A protein surface that mixes charged side chains with nonpolar ones poses an awkward chemical problem. A binder gains by covering the nonpolar groups, but pays for every charge it takes out of water without supplying a partner. The surface here belongs to the tRNA-binding domain of the phenylalanine–tRNA ligase beta subunit from Bifidobacterium longum, and the binder is a nanobody of 116 residues. All structures and effects on binding are a prediction model's plausible guesses, and none has been measured.

Target sequence: SQVTGPIVVGYVVDATPEPQKNGKTINWCHVDCGDEWNETDEDGNKVPRGIICGAPNMKAGEKVVVTLPGAVLPGDFKIEPRKTYGHISNGMCASERELGLGDNHNGIILLRQYGFSEAEYE

Starting nanobody: QVQLVESGGGLVQPRGSLRLSCAASGFTFSYYDMSWYRQAPGKEREMVSTIWPTGLTTNYSDSVKGRFTISRDNAKNTVYLHMNSLKPEDTAVYYCNADGEEDEPWGQGTQVTVSS

The two are predicted to dock like this:
């Protein structure tokens, strides 16, 4: 399998926890993917993308790997805007396994865990 | 209209194995995390394992990690739980559910009994 389509680094601007009735908490996130890939609001302004993330390691302030609509992950899984958890999620924060990069499947990729030098650019 | 039908449970000896299946209908299966839960008599329902829509990212409770494997087949609208090295403590009714559907009903579940 191969990974194709738009995959970018995003900065998690905010992550709002939303407890679910099954006891699980997910995060409704806004992720800044840069002007090219950010959403456009009613006034024409570029704004961070709304993304649902259920990973336990998601936090605001992290840099993450975002698979955007049009990306195709292993197993021919197409990334599309999806209604889930009461929101339309316009991308997916990826784990190592989803990108074919390793066996870590306990959460999403956080760039600080791969290269602390990237945190120095804050 | 939403239906979740669990199957594959049964009576099994300790250290044995079972494969549970959950057939889903009435919603867009590939949009949702799918989870297995279990409920032993006199206890609250607890999460066992979760799998993301891609089928590639999974989480497990500490009590089953290394013994249970969750998987899904989006073409068949089915989620599976492969249970190995079963213990009497795994005895429970097992349920699947689509996380993020606020009003999704629980199915009848499938009983797993591990003889002591």
């Amino acid at each position: 399998s191969q990974v194709t389509g738009p995959i970018v680094v995003g900065y998690v601007v905010d992550a709002t926890p939303e407890p679910q009735k099954n006891g699980k908490t997910i995060n409704w996130c806004h992720v800044d993917c840069g002007d090219e890939w950010n959403e456009t609001d009613e006034d024409g302004n570029k704004v961070p993308r709304g993304i649902i993330c259920g990973a336990p390691n998601m936090k605001a302030g992290e840099k993450v790997v975002v698979t955007l609509p049009g990306a195709v992950l292993p197993g021919d899984f197409k990334i599309e805007p999806r209604k889930t958890y009461g929101h339309i999620s316009n991308g997916m924060c990826a784990s190592e396994r989803e990108l074919g990069l390793g066996d870590n499947h306990n959460g999403i990729i956080l760039l600080r865990q791969y290269g602390f030098s990237e945190a120095e650019y804050e | 209209q939403v239906q979740l039908v669990e199957s594959g449970g049964g009576l099994v000896q300790p250290r044995g194995s079972l494969r549970l299946s959950c057939a889903a209908s009435g919603f867009t299966f590939s949009y949702y995390d799918m989870s297995w839960y279990r409920q032993a008599p006199g206890k609250e329902r607890e999460m066992v394992s979760t799998i993301w829509p891609t089928g590639l990212t999974t989480n497990y409770s500490d009590s089953v990690k290394g013994r249970f494997t969750i998987s899904r087949d989006n073409a068949k609208n089915t989620v599976y739980l492969h249970m190995n090295s079963l213990k009497p403590e795994d005895t429970a009714v097992y349920y699947c559910n689509a996380d993020g559907e606020e009003d999704e009903p629980w199915g009848q579940g499938t009983q797993v009994t591990v003889s002591s």

Numbering runs sequentially along each chain and follows no antibody scheme. Each mutant is made from, and compared with, the best design so far, called the reference. At first this is the starting nanobody, which cannot be placed on the target with confidence.

The first replacement is Asp33→Asn in CDR1, the first of the binder's recognition loops, where the aspartate has no reliable contacts to describe. The change is predicted to hurt binding. The mutant's placement is also uncertain, so contacts cannot explain the loss.

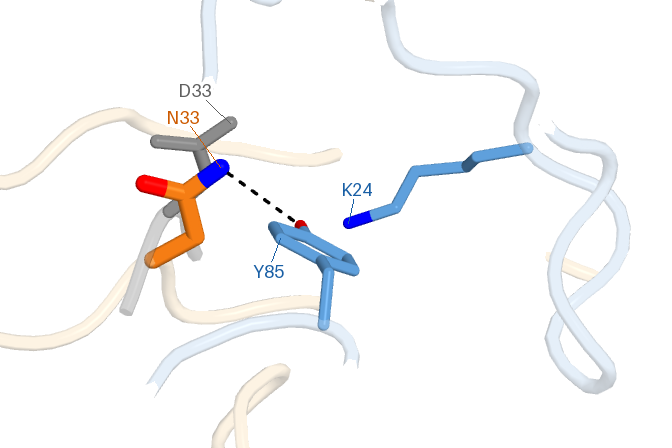
Asp33→Asn with target Lys24 and Tyr85, drawn like all the close-ups with the old side chain gray, the new one orange and target residues blue. These views use one predicted model apiece and draw its polar contacts as dashes; the text follows the consensus of the predictions, so the two can differ.

Asp33→Arg reverses the charge at the same position. The computed effect on binding is detrimental, again without a dependable pose. Both replacements remove a negative charge, which suggests that the carboxylate is useful.

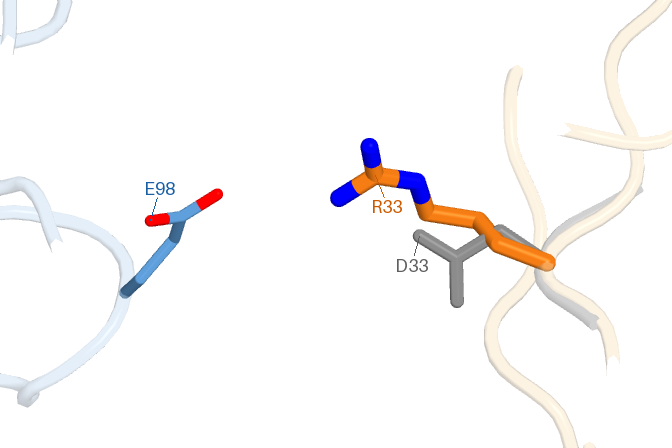
Asp33→Arg with target Glu98, the old binder overlaid on the new pose.

Thr57→Arg puts a long, positive side chain in CDR2, in place of a small one whose partners are not yet defined. Predicted affinity slips. The complex remains too uncertain to show why, and the starting design stays the reference.

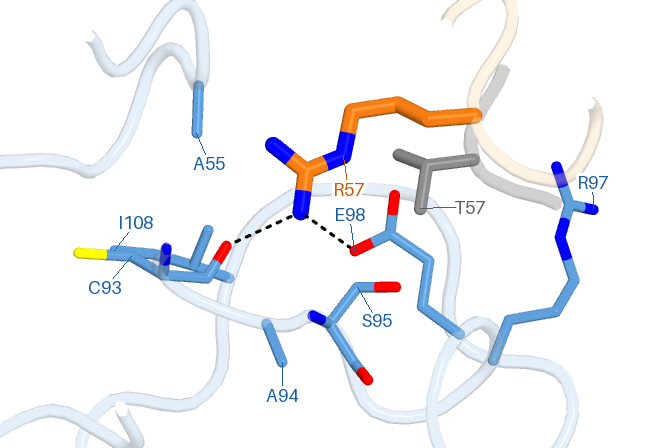
Thr57→Arg with target residues including Ser95, Arg97 and Glu98.

Tyr31→Trp enlarges an aromatic residue in CDR1 that likewise has no assigned contacts. I read the prediction as a large gain for binding. The nanobody now takes a definite pose, in which Trp31 hydrogen bonds to target Glu80, makes a backbone hydrogen bond to Arg82, and lies against Arg82 and Lys83. The indole probably suits this spot because it offers both an NH donor and a broad face for the long stems of arginine and lysine. This mutant becomes the reference.

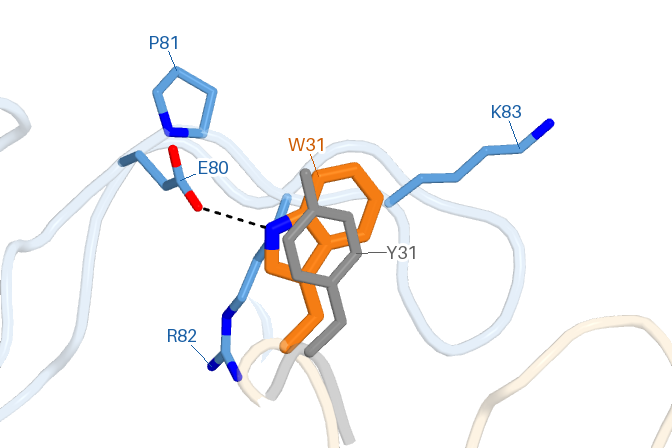
Tyr31→Trp with target Glu80, Pro81, Arg82 and Lys83.

Thr54→Ser removes a methyl group from a CDR2 residue that touches target Phe77, Met92 and Glu98 and hydrogen bonds to that glutamate. Modelled with the target, the mutant appears to be a weaker binder. Serine keeps the hydrogen bond but loses Met92, so the methyl probably supplies useful nonpolar contact.

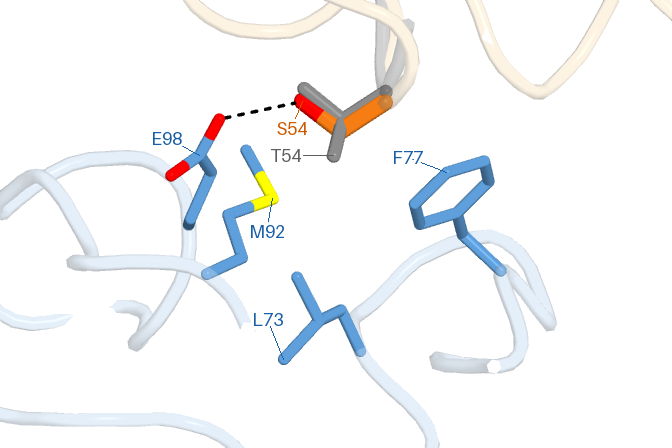
Thr54→Ser with target Leu73, Phe77, Met92 and Glu98.

Trp31→Ile exchanges the residue that engages target Glu80, Arg82 and Lys83 for a branched aliphatic one. The change is predicted to hurt binding badly, and the pose becomes uncertain again. Since tyrosine also falls short here, neither hydrophobicity nor an aromatic ring alone seems enough. The indole's size and donor geometry likely matter.

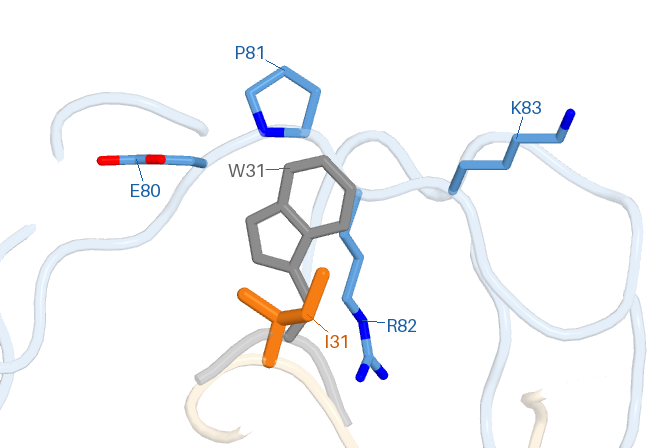
Trp31→Ile with target Glu80, Pro81, Arg82 and Lys83.

Pro53→Asp introduces an acid where the CDR2 proline rests on target Phe77. The modelled effect on binding is unfavorable. The aspartate lies near the like charge of target Glu98, and the pose shifts. The binder gains contacts with target Asn22 and Lys24, but its Trp31 loses the bond to Glu80, and its Tyr32 lets go of Lys83 and Thr84. Repulsion may contribute, as may the loss of proline's constraint on the loop.

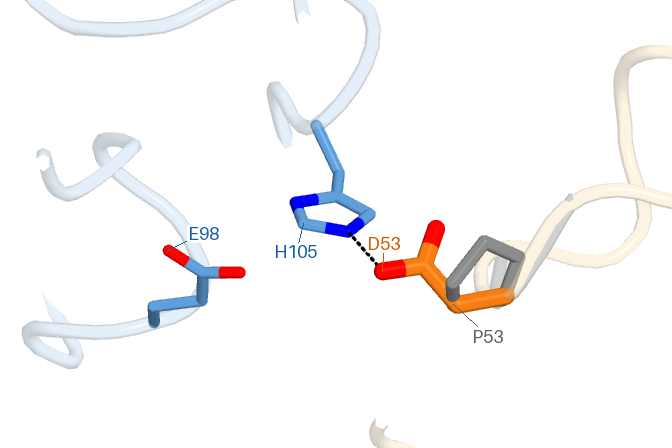
Pro53→Asp with target Glu98 and His105, the old binder overlaid on the new pose.

Leu56→Phe alters a CDR2 residue that lies against target Arg97 and Glu98 and makes a backbone hydrogen bond to Arg97. Predicted affinity climbs. Phenylalanine keeps those contacts and also reaches target Pro74, whose nonpolar ring is a natural partner for an aromatic one. Elsewhere, binder Met47 now touches target Lys24, and binder Thr50 hydrogen bonds to it, so the gain may partly reflect better seating overall. Phe56 joins Trp31 in the reference.

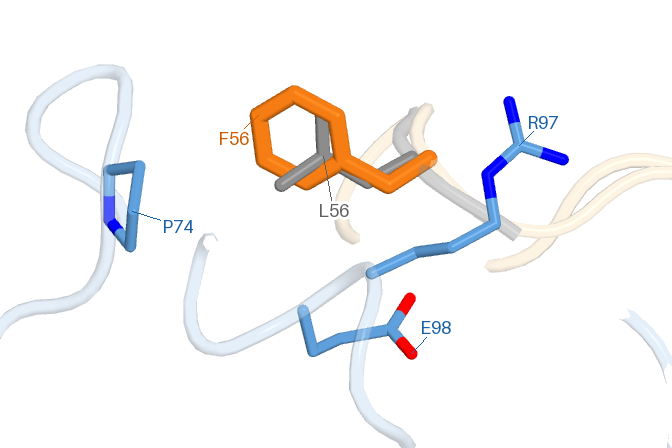
Leu56→Phe with target Pro74, Arg97 and Glu98.

Thr58→Ser trims a CDR2 residue that only grazes target Arg97. As I see it, the prediction is a non-event for binding. Serine makes no lasting target contact, and the methyl probably had little to contribute at this edge. The reference keeps threonine.

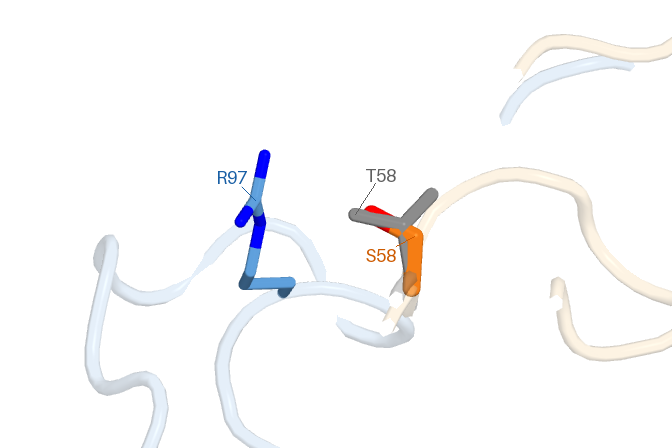
Thr58→Ser with target Arg97.

Trp52→Tyr shrinks the CDR2 ring that sits among target Ala55, Met92, Glu98 and Ile108. The modelled mutant seems to bind more weakly. Tyrosine touches target Gly54 and hydrogen bonds to its backbone, but gives up the tryptophan's contacts. Binder Thr50 also loses Lys24, and binder Phe56 loses Pro74. A new hydrogen bond apparently does not repay uncovering a largely nonpolar patch.

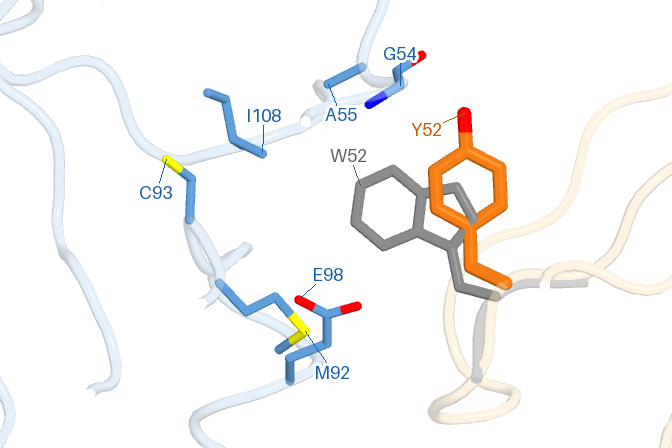
Trp52→Tyr with target residues including Gly54, Ala55, Met92 and Ile108.

Thr54→Asn puts an amide where threonine meets target Phe77, Met92 and Glu98. This is predicted to hurt binding severely. No trustworthy pose remains to inspect, but together with the serine result it suggests that the site favors threonine's compact pairing of methyl and hydroxyl.

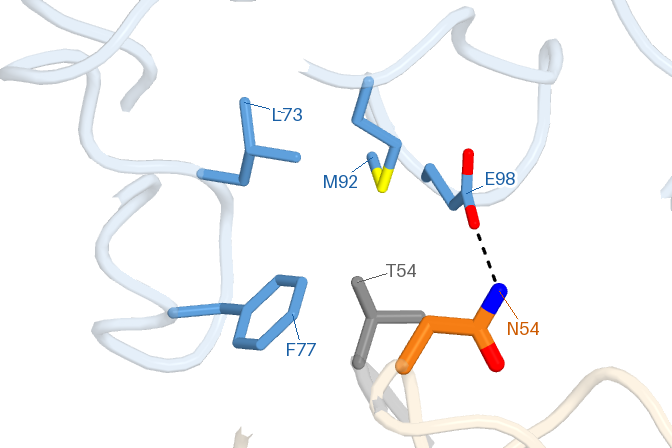
Thr54→Asn with target Leu73, Phe77, Met92 and Glu98.

Gly100→Ser adds a side chain in CDR3, where glycine forms a backbone-to-backbone hydrogen bond with target Tyr85. The computed effect on binding is strongly detrimental. Serine holds no steady contact, and binder Thr50 loses target Lys24, although binder Asp103 gains a salt bridge to target Lys21. Glycine probably permits a close approach or a backbone conformation that serine cannot match.

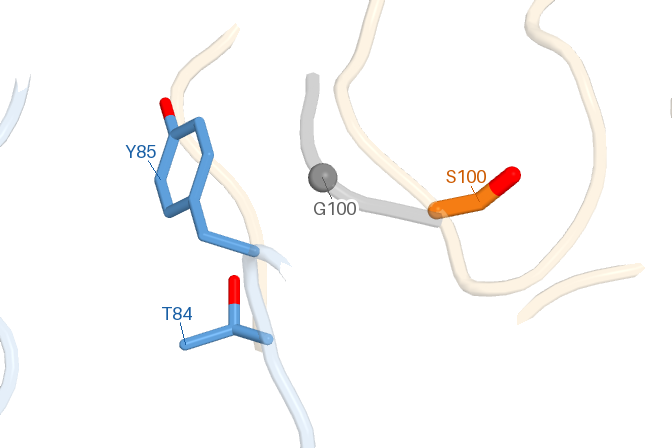
Gly100→Ser with target Thr84 and Tyr85.

Ser35→Phe places a bulky ring at a CDR1 position that just brushes target Lys24. Predicted affinity falls sharply, and the nanobody can no longer be placed reliably. Crowding is a plausible cause, though there are no contacts to confirm it. A residue that hardly meets the target need not have free space around it.

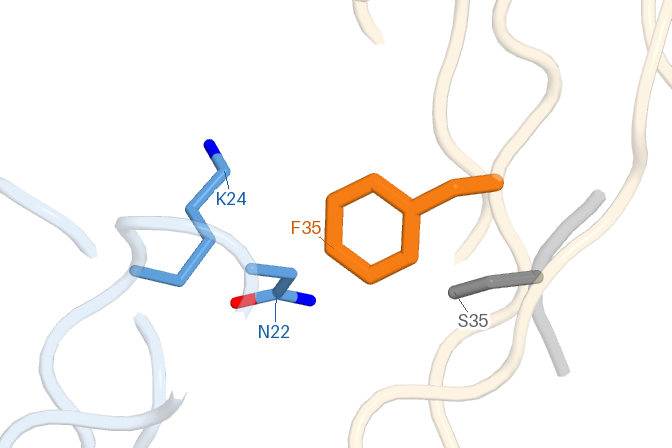
Ser35→Phe with target Asn22 and Lys24.

Thr54→Ser returns, now in the reference carrying Phe56, where threonine still contacts target Phe77, Met92 and Glu98. I take this prediction as a large loss for binding. Serine again keeps its bond to Glu98 and loses Met92, and this time the bond from binder Thr50 to target Lys24 goes too. That may explain why the same replacement costs more in this background.

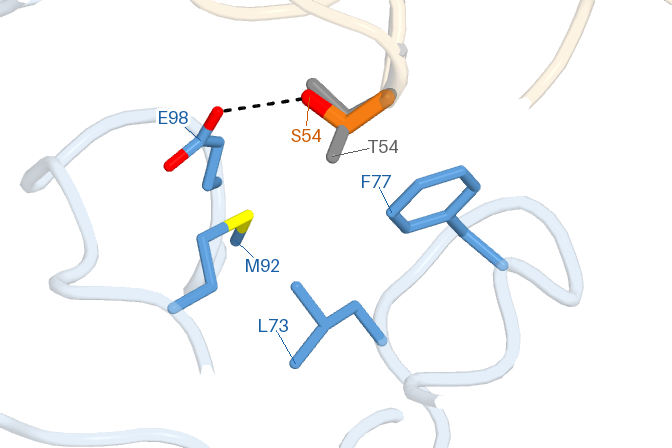
Thr54→Ser with target Leu73, Phe77, Met92 and Glu98.

Pro53→Glu tries a longer acid in place of the proline on target Phe77. In the modelled complex, the mutant looks like a much weaker binder. Glutamate keeps Phe77 and even forms a salt bridge with target Arg82, while binder Trp31 and Trp52 gain contact with Glu80 and Gly54, respectively. However, Trp31 leaves target Lys83, and binder Met47 and Thr50 both leave Lys24. With both acids losing, proline's likely role is to shape the loop so that other contacts line up.

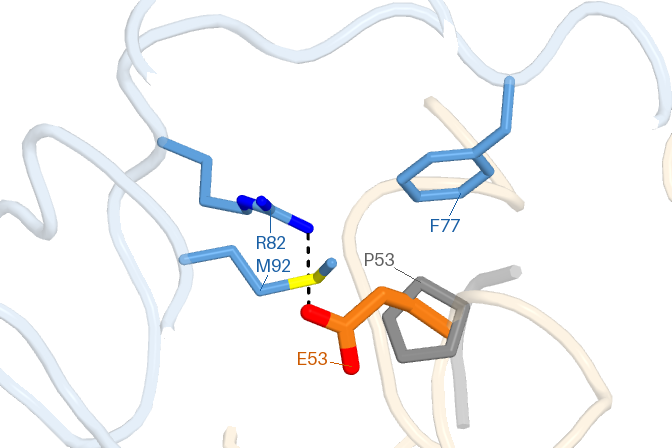
Pro53→Glu with target Phe77, Arg82 and Met92.

Tyr32→His changes a CDR1 residue that hydrogen bonds to the backbone of target Lys83 and leans on Thr84. The change is predicted to help binding. Histidine stays against Thr84 and now hydrogen bonds to it instead of Lys83. The smaller ring may place its polar atoms more comfortably, though the contacts alone do not show why this bond is preferable. His32 is carried forward.

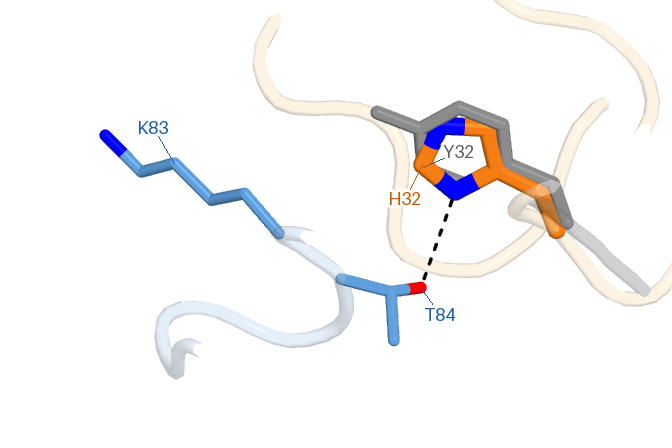
Tyr32→His with target Lys83 and Thr84.

The best design overall therefore combines Tyr31→Trp, Tyr32→His and Leu56→Phe. Its interface is modelled with confidence, and it is predicted to bind far better than the start.

Final nanobody: QVQLVESGGGLVQPRGSLRLSCAASGFTFSWHDMSWYRQAPGKEREMVSTIWPTGFTTNYSDSVKGRFTISRDNAKNTVYLHMNSLKPEDTAVYYCNADGEEDEPWGQGTQVTVSS

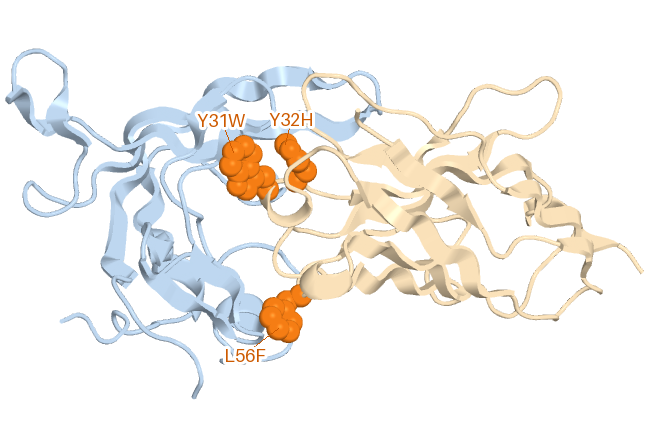
The whole final complex, with the target pale blue, the binder pale orange, and the changed side chains Trp31, His32 and Phe56 as orange spheres.

For this target, the predictions favor a CDR2 that covers the nonpolar surface around Glu98 while giving that charge hydrogen-bond partners. This means a large indole at binder position 52 against Ala55, Met92 and Ile108, proline at 53 against Phe77, threonine at 54 to meet both Met92 and Glu98, and a phenyl ring at 56 to reach Pro74. Binder Thr57 adds hydrogen bonds to Ser95 and Glu98. In CDR1, they favor tryptophan at 31 along target Glu80, Arg82 and Lys83, and histidine's small polar ring at 32 beside Thr84.

The target's lysines find acidic partners in the final model. Binder Asp33 and Asp99 form salt bridges with Lys24, which may explain the early losses at position 33, and binder Glu102 pairs with Lys83. Binder Thr50 also bonds to Lys24, and framework residues Tyr37 and Met47 meet target Asn22. Of these binder residues, only Asp33 is tested by replacement.

The predictions argue against removing that acid, putting an acid at 53 or arginine at 57, adding bulk at 35, or replacing Gly100, whose backbone pairs with target Tyr85. Above all, they disfavor buying a new hydrogen bond or salt bridge at the cost of contacts that already fit.